Biochemist: The target is a PilZ domain-containing protein from Desulfobulbus: MDKRQYPRIKVRNMHIDVSDGIGACSGTVHDISRSGLCLFDLPARVGRKSASYTVVVSHGDRLFKFRVRPRWQTADRLYKRMGVEIADPPARWRDYVHALEPVARRNG

The starting binder is a nanobody, numbered sequentially along its chain: QVQLQESGGGLVQPGGSLRLSCAASGSISNFLWMGWYRQAPGKQRELVAAIFNIGTTNYADSVKGRFTISRDNAKNTVYLQMNSLKPEDTAVYYCTAIQDNSDDPYWGQGTQVTVSS

In silico complex, binder last:
Amino acid sequence: MDKRQYPRIKVRNMHIDVSDGIGACSGTVHDISRSGLCLFDLPARVGRKSASYTVVVSHGDRLFKFRVRPRWQTADRLYKRMGVEIADPPARWRDYVHALEPVARRNG
Amino acid sequence: QVQLQESGGGLVQPGGSLRLSCAASGSISNFLWMGWYRQAPGKQRELVAAIFNIGTTNYADSVKGRFTISRDNAKNTVYLQMNSLKPEDTAVYYCTAIQDNSDDPYWGQGTQVTVSS
Repeated sequence: MDKRQYPRIKVRNMHIDVSDGIGACSGTVHDISRSGLCLFDLPARVGRKSASYTVVVSHGDRLFKFRVRPRWQTADRLYKRMGVEIADPPARWRDYVHALEPVARRNG
Repeated sequence: QVQLQESGGGLVQPGGSLRLSCAASGSISNFLWMGWYRQAPGKQRELVAAIFNIGTTNYADSVKGRFTISRDNAKNTVYLQMNSLKPEDTAVYYCTAIQDNSDDPYWGQGTQVTVSS
């Protein structure tokens, strides 16, 4: 059963810095929900060593910091796509995503 | 309470160099991530460069090879060395920082960089 209860929103020009405490890398964000992100353009090695990561997400003049857990991943030779769940989504994040959701799907 | 103050902006010809500084006036001992944003007139603010507390850096594609971010923890200061400046680099540059124990970033007031022949 799909546990995602919130809409997924495709985004442009949203970037992510990902840290496991030893190293860090960057990627792009393809889509978001109130509780998750889909990440593109990560190095293939991300997700092998750690159950969770600290991320800094930037979009326009907004910055967000939180912890994420990988939920799925696919990779080619050099790059990885990864779906992540936000461990404890900050209210600022949930409100920001909610404001971006299509009006027909906001019930509350 | 952390306050960030940028300096080092100004008018420079294309191909020139500037060094921006961002001094923190409070405790920065637990900053996870510090960075520089810029905003050109009529454009959205964009990330230019960032540095983690562990020293790893990240740059926008448009500035790679020309700009270098660094930090001096003893001086509570982050630097942006900008070389080979282009008219497209004209913007207000903002320092920003995120503490490990806070969800809210701090922002400076900005410093103007103008690259004009």

How does it sit?

Structural biologist: It lies across the target's strands. CDR2 covers target Asp17 to Ser26, while CDR1, CDR3 and framework residues gather around target Val56, Leu63 and Lys65. The structures are predictions, and every binding outcome is deduced from them without measurement.

Biochemist: The first round puts proline in place of Asn58 and arginine in place of Pro105. Asn58 hydrogen-bonds to target Asp17 and Ser26; Pro105 rests on target Leu63.

Structural biologist: The variant is predicted to bind far more weakly, with no reliable pose. Proline cannot replace those hydrogen bonds, and arginine may suit leucine poorly; either could be responsible.

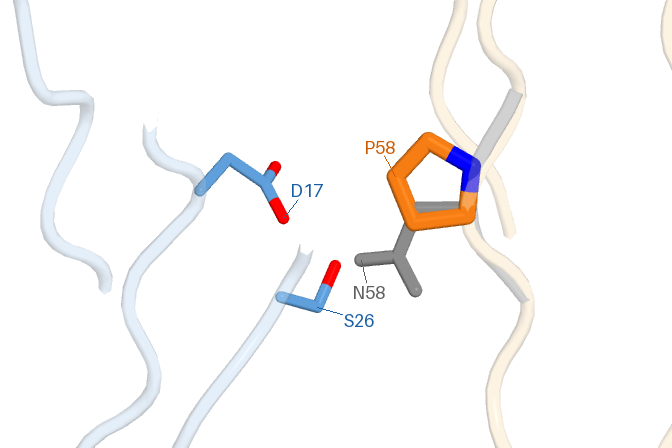
Proline in place of Asn58, overlaid on the earlier pose near target Asp17 and Ser26 (old side chain gray, new orange, target blue). Only one of the repeated predictions is pictured each time, with dashes for its possible hydrogen bonds; some don't hold up in repeat predictions, and the text doesn't count them.

Biochemist: What about tryptophan in place of Thr56, which touches target Ala24, and glutamate in place of Asp100, whose backbone bonds to target Lys65?

Structural biologist: The modelled interaction gets stronger, making this the incumbent, our running best. Trp56 spans target Asp17 and Ala24 to Ser26, hydrogen-bonding to Ala24's backbone. Glu100 keeps the backbone bond, and binder Asp103 gains a salt bridge to Lys65. Broader coverage may help, though neither edit is isolated.

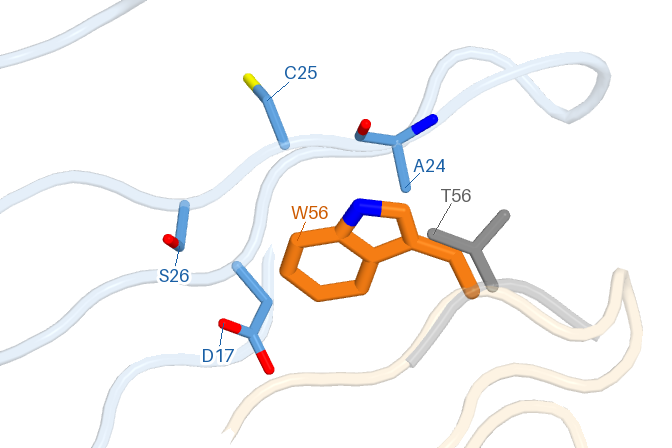
Tryptophan in place of Thr56, with target Asp17, Ala24, Cys25 and Ser26.

Biochemist: Next, glutamate in place of Gln99, which grazes target Lys65, and glycine in place of Ser102, whose backbone bonds to it.

Structural biologist: Predicted binding hardly changes, so the incumbent stays. Both new residues bond to Lys65 through their backbones, which may explain the tolerance, though Asp103's salt bridge goes.

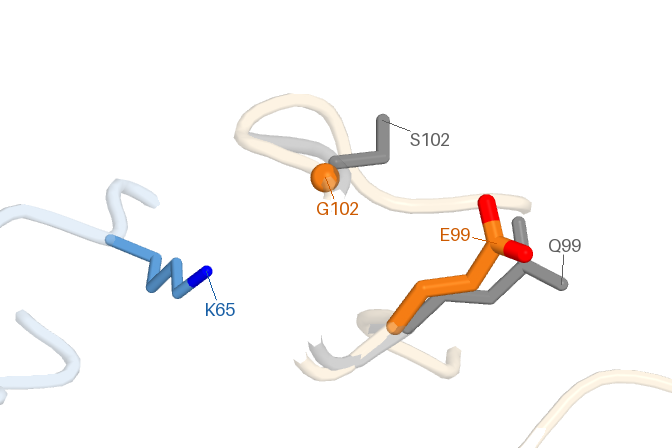
Glutamate in place of Gln99 and glycine in place of Ser102, with target Lys65.

Biochemist: And that same glycine with asparagine in place of Ile54, which lies against target Gly23?

Structural biologist: This pair is expected to hurt. Gly102 keeps its bond, but Asn54 only skims the target, and Trp56 loses its Asp17 contact and Ala24 hydrogen bond. CDR2 probably sits less snugly.

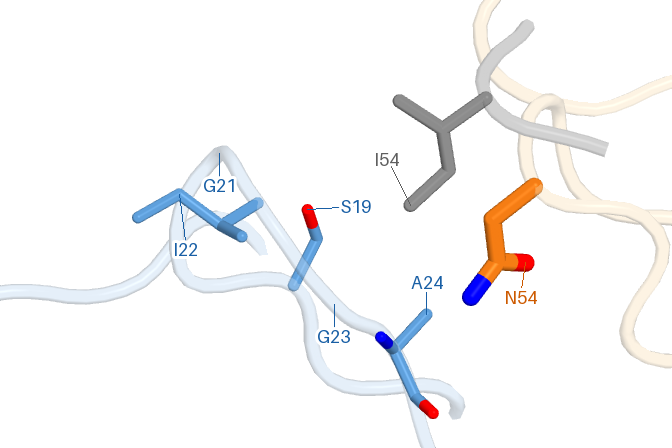
Asparagine in place of Ile54, near target Gly23 and Ala24.

Biochemist: Now serine in place of Trp56 and glycine in place of Pro105, the residues covering target Ala24 and Leu63 respectively.

Structural biologist: The modelled interaction gets much weaker. Ser56 scarcely reaches Ala24, Gly105 has no lasting contact, and Asp103's salt bridge disappears. Thinning both patches together may be too costly.

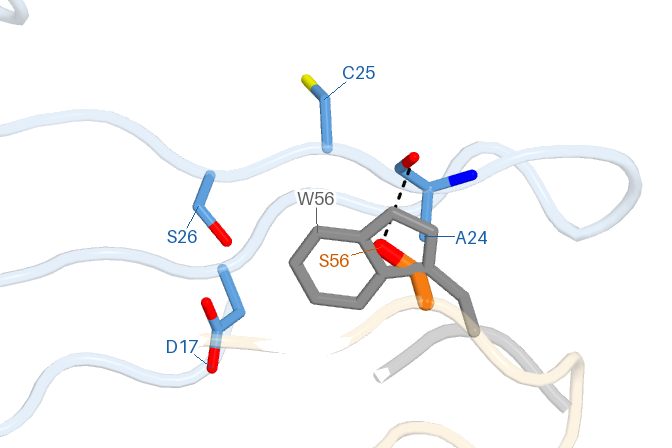
Serine in place of Trp56, with target Asp17 and Ala24 to Ser26.

Biochemist: What does phenylalanine in place of Leu32 do? That CDR1 leucine leans on target Lys65.

Structural biologist: Predicted binding stays level, and the edit isn't kept. The ring also reaches target Thr54 and Val56, and hydrogen bonds appear elsewhere, so contacts don't explain the unchanged outcome.

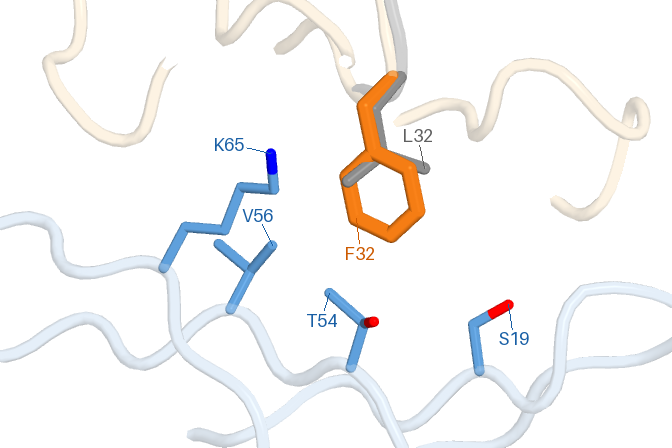
Phenylalanine in place of Leu32, with target Thr54, Val56 and Lys65.

Biochemist: And valine in place of Trp33, which hydrogen-bonds to target Asp17 and covers target Val56 and Leu63?

Structural biologist: That edit alone is expected to hurt badly, leaving no dependable pose. Valine is probably too small to cover this hydrophobic patch.

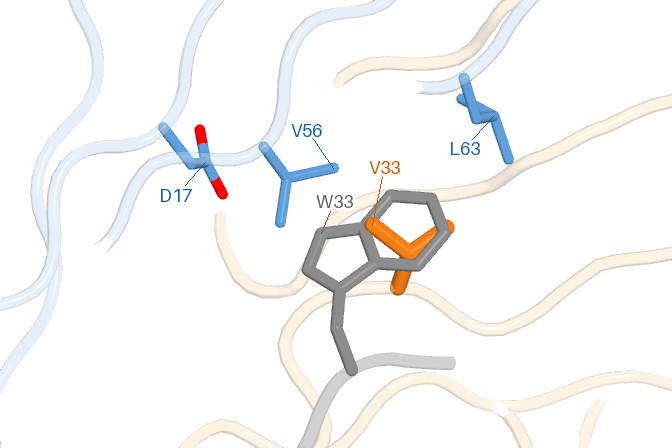
Valine in place of Trp33, with target Asp17, Val56 and Leu63.

Biochemist: Then serine in place of Ile54, leucine in place of Gln99 and methionine in place of Ser102. Ile54 meets target Gly23; the others adjoin target Lys65.

Structural biologist: This variant is predicted to bind more weakly. Leu99 and Met102 preserve the old contacts, while Ser54 merely brushes target Ile22. Lost packing there is a plausible cause.

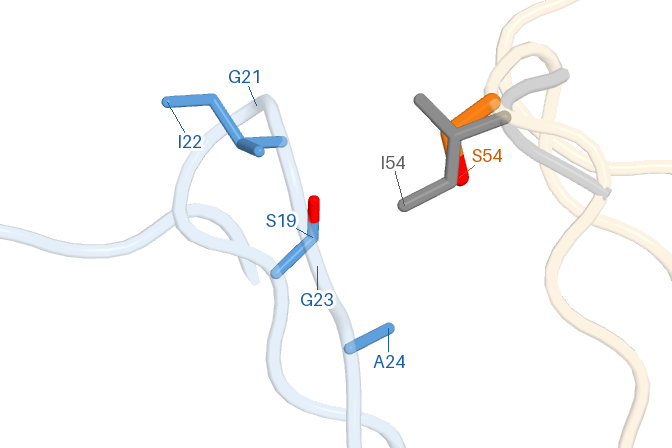
Serine in place of Ile54, near target Ile22 and Gly23.

Biochemist: Suppose we combine phenylalanine in place of Leu32, phenylalanine in place of Trp33 and serine in place of Trp56. The old residues' partners include target Lys65, Val56 and Ala24, respectively.

Structural biologist: The combination is predicted to bind more tightly and becomes the incumbent. Both phenylalanines press on target Val56, though the hydrogen bond from position 33 is gone. Ser56 now hydrogen-bonds to target Ser19 and nestles against Gly23 and Ala24, while binder Phe52 gains target Val18. Smaller residues at 33 and 56 may let the surfaces settle differently, but no single edit can take credit.

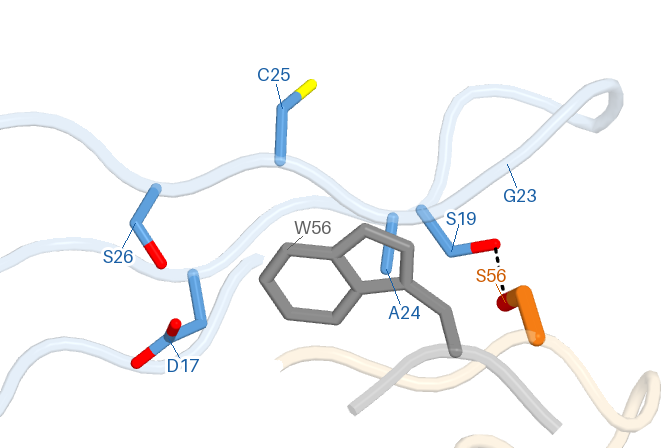
Serine in place of Trp56, with target Ser19, Gly23 and Ala24.

Biochemist: Next come methionine in place of Phe52, tyrosine in place of Thr57 and lysine in place of Asp104. Phe52 covers target Asp17 to Ser19 and Ala24; the others graze target Ala24 and Arg92, respectively.

Structural biologist: The modelled interaction gets weaker. Met52 retains only Asp17 and Ser19, Tyr57 and Lys104 make no stable contact, and Ser56 loses its hydrogen bond. A flexible chain may replace the flat ring poorly.

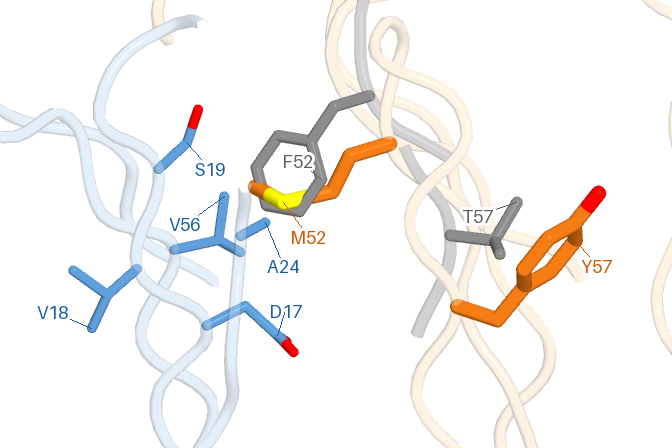
Methionine in place of Phe52 and tyrosine in place of Thr57, with target Asp17 to Ser19 and Ala24.

Biochemist: How about serine in place of Asn30, which has no persistent target contact?

Structural biologist: The prediction is essentially unchanged, as is the incumbent. Serine also stays clear of the target, presumably explaining why.

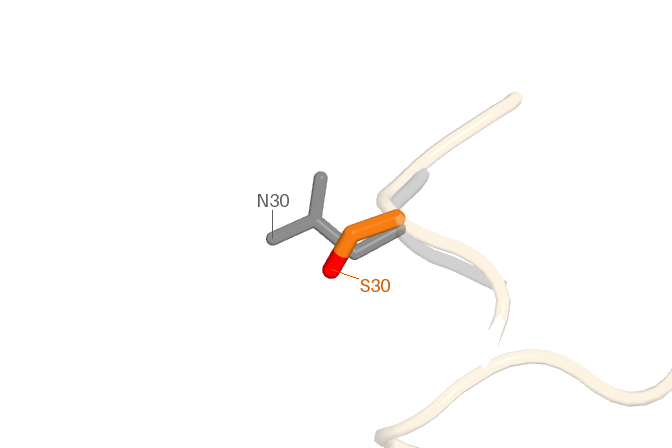
Serine in place of Asn30, with no target residue close enough to draw.

Biochemist: Now glycine in place of Phe52, glycine in place of Ser56 and arginine in place of Thr57, all bordering target Ala24.

Structural biologist: Together they are expected to hurt severely, and no convincing pose emerges. The glycines remove a ring and a hydroxyl, and may also loosen CDR2.

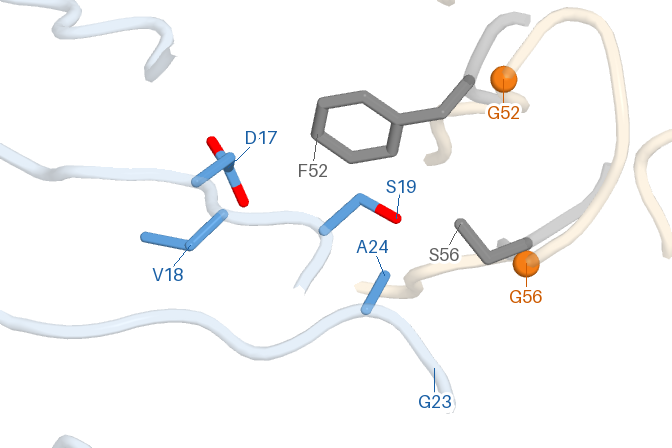
Glycine in place of both Phe52 and Ser56, overlaid on the earlier pose near target Ser19 and Ala24.

Biochemist: What of leucine in place of Phe52, arginine in place of Asp103 and glutamine in place of Asp104? Beyond Phe52's patch, Asp103 pairs with target Lys65 and Asp104 skims target Arg92.

Structural biologist: This design is predicted to bind much more weakly. Leu52 holds only Asp17, and Gln104 loses touch. Arg103 reaches target Lys65, Pro90 and Asp88's backbone, but forfeits the salt bridge. Reduced packing and reversed charge could both contribute.

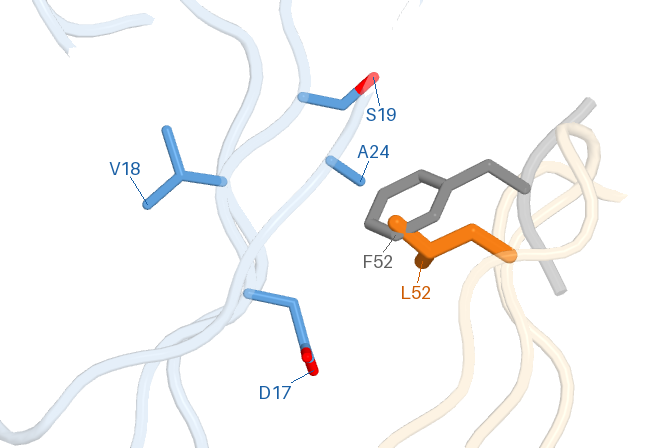
Leucine in place of Phe52, with target Asp17 to Ser19 and Ala24.

Biochemist: Then lysine in place of Ser56, target Ser19's partner, and methionine in place of Ile98, which contacts target Val56, Leu63 and Lys65.

Structural biologist: The modelled interaction weakens sharply. Lys56 bonds to target Ser26 instead, and Met98 misses Val56. Either shift could spoil the fit.

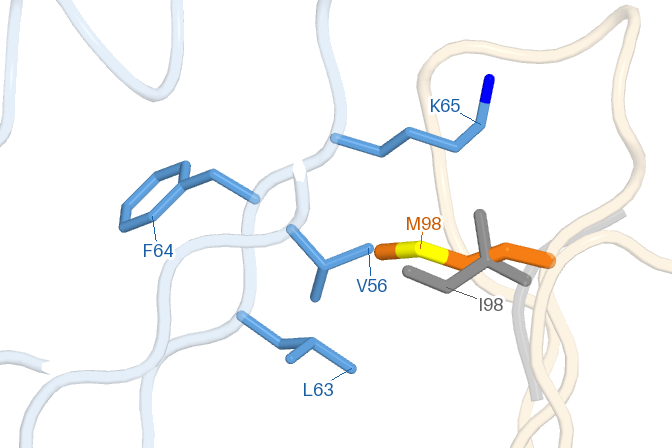
Methionine in place of Ile98, with target Val56, Leu63 and Lys65.

Biochemist: And tyrosine in place of Phe52 with valine in place of Ile98, at those same target patches?

Structural biologist: They are expected to hurt greatly. Tyr52 hardly touches Asp17, Val98 keeps only Lys65, and Ser56's hydrogen bond goes. There may be no room for tyrosine's hydroxyl, while valine may fall short.

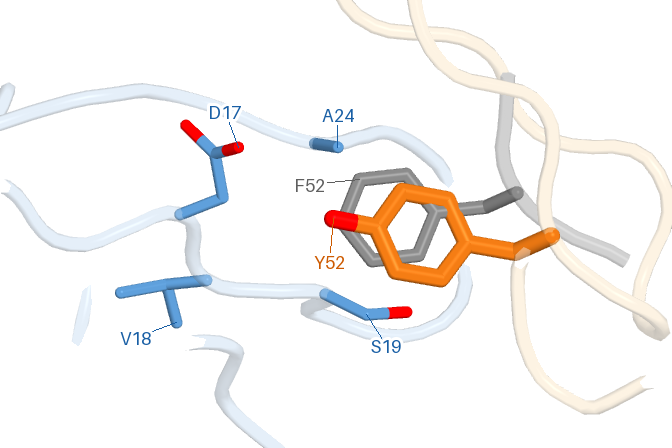
Tyrosine in place of Phe52, with target Asp17 to Ser19 and Ala24.

Biochemist: Consider aspartate in place of both Ser56 and Gln99, which hydrogen-bond to target Ser19 and Lys65, respectively.

Structural biologist: Predicted binding is comparable, so the incumbent stands. Both bonds survive, suggesting that aspartate can fill either role.

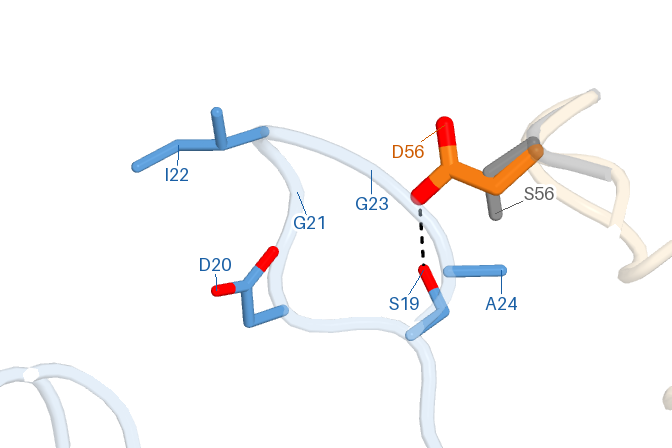
Aspartate in place of Ser56, with target Ser19, Gly23 and Ala24.

Biochemist: What about aspartate in place of Ile54, which now rests on target Gly21?

Structural biologist: The modelled interaction gets stronger, giving a new incumbent. Asp54 hydrogen-bonds to target Ser19, apparently outweighing binder Asn58's lost contact with target Cys25. Asparagine and serine made no such bond here, although they came with other edits in an earlier design.

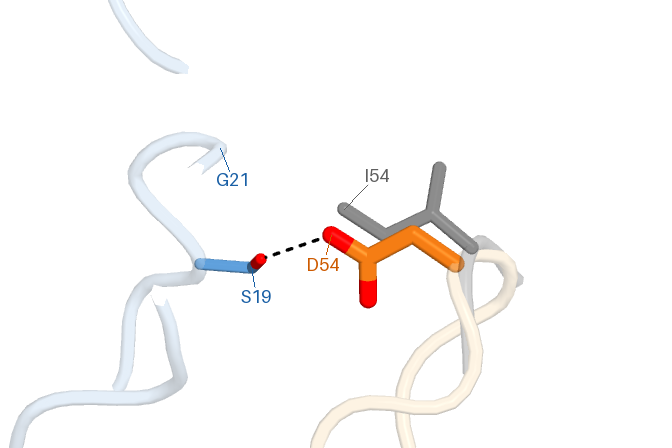
Aspartate in place of Ile54, with target Ser19 and Gly21.

Biochemist: Now tyrosine in place of Asn58, arginine in place of Ile98 and tryptophan in place of Pro105. Asn58 bonds to target Asp17 and Ser26; the others flank target Leu63.

Structural biologist: The variant is predicted to bind far more weakly and has no trustworthy pose. Crowding, lost hydrogen bonds and charge against a hydrophobic patch are all possible causes.

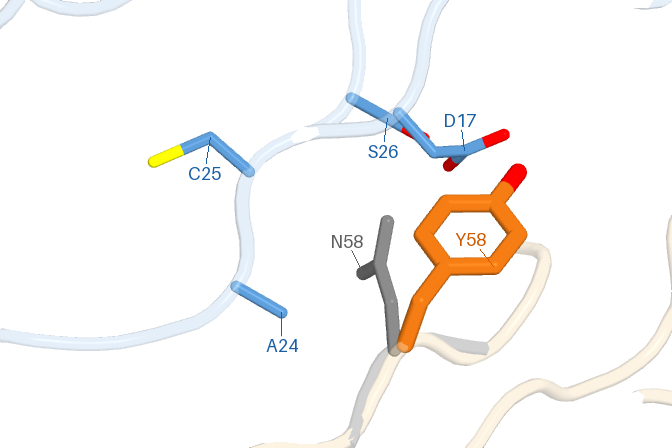
Tyrosine in place of Asn58, overlaid on the earlier pose near target Asp17 and Ser26.

Biochemist: Which design comes out best?

Structural biologist: The one carrying Phe32, Phe33, Asp54, Ser56 and Glu100: QVQLQESGGGLVQPGGSLRLSCAASGSISNFFFMGWYRQAPGKQRELVAAIFNDGSTNYADSVKGRFTISRDNAKNTVYLQMNSLKPEDTAVYYCTAIQENSDDPYWGQGTQVTVSS

It is predicted to bind far more tightly than the start, with a confidently modelled interface.

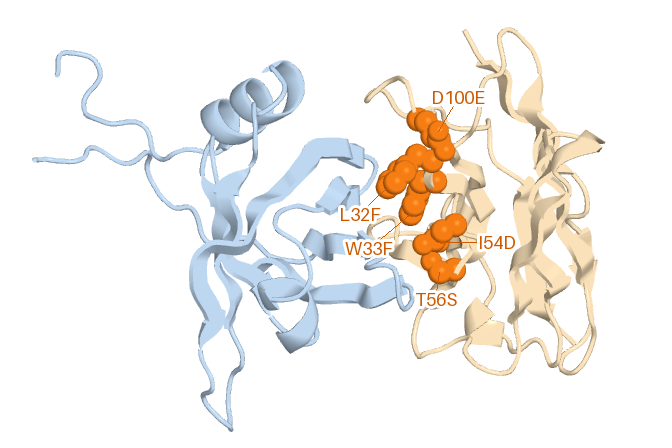
The final complex, with target pale blue, binder pale orange and side chains differing from the start as orange spheres.

Biochemist: So what does this target want?

Structural biologist: The predictions favor hydrophobic cover over target Val56 and Leu63, from aromatic rings at binder positions 32 and 33, Ile98 and Pro105, backed by framework Tyr37 and Trp107. In CDR2, they favor Phe52 across target Asp17 to Ser19, short hydrogen-bonding side chains at 54 and 56 facing Ser19, and Asn58 linking Asp17 and Ser26. Target Lys65 takes backbone hydrogen bonds from CDR3 and a salt bridge from binder Asp103. Binder positions 30, 99 and 102 look tolerant.

They argue against a small residue at 33 and, less certainly because those edits came in groups, against replacing Phe52, Asn58, Ile98 or Pro105, or putting positive charge at 56 or 103. Context matters too: Ser56 appears in both a much weaker modelled complex and the best one.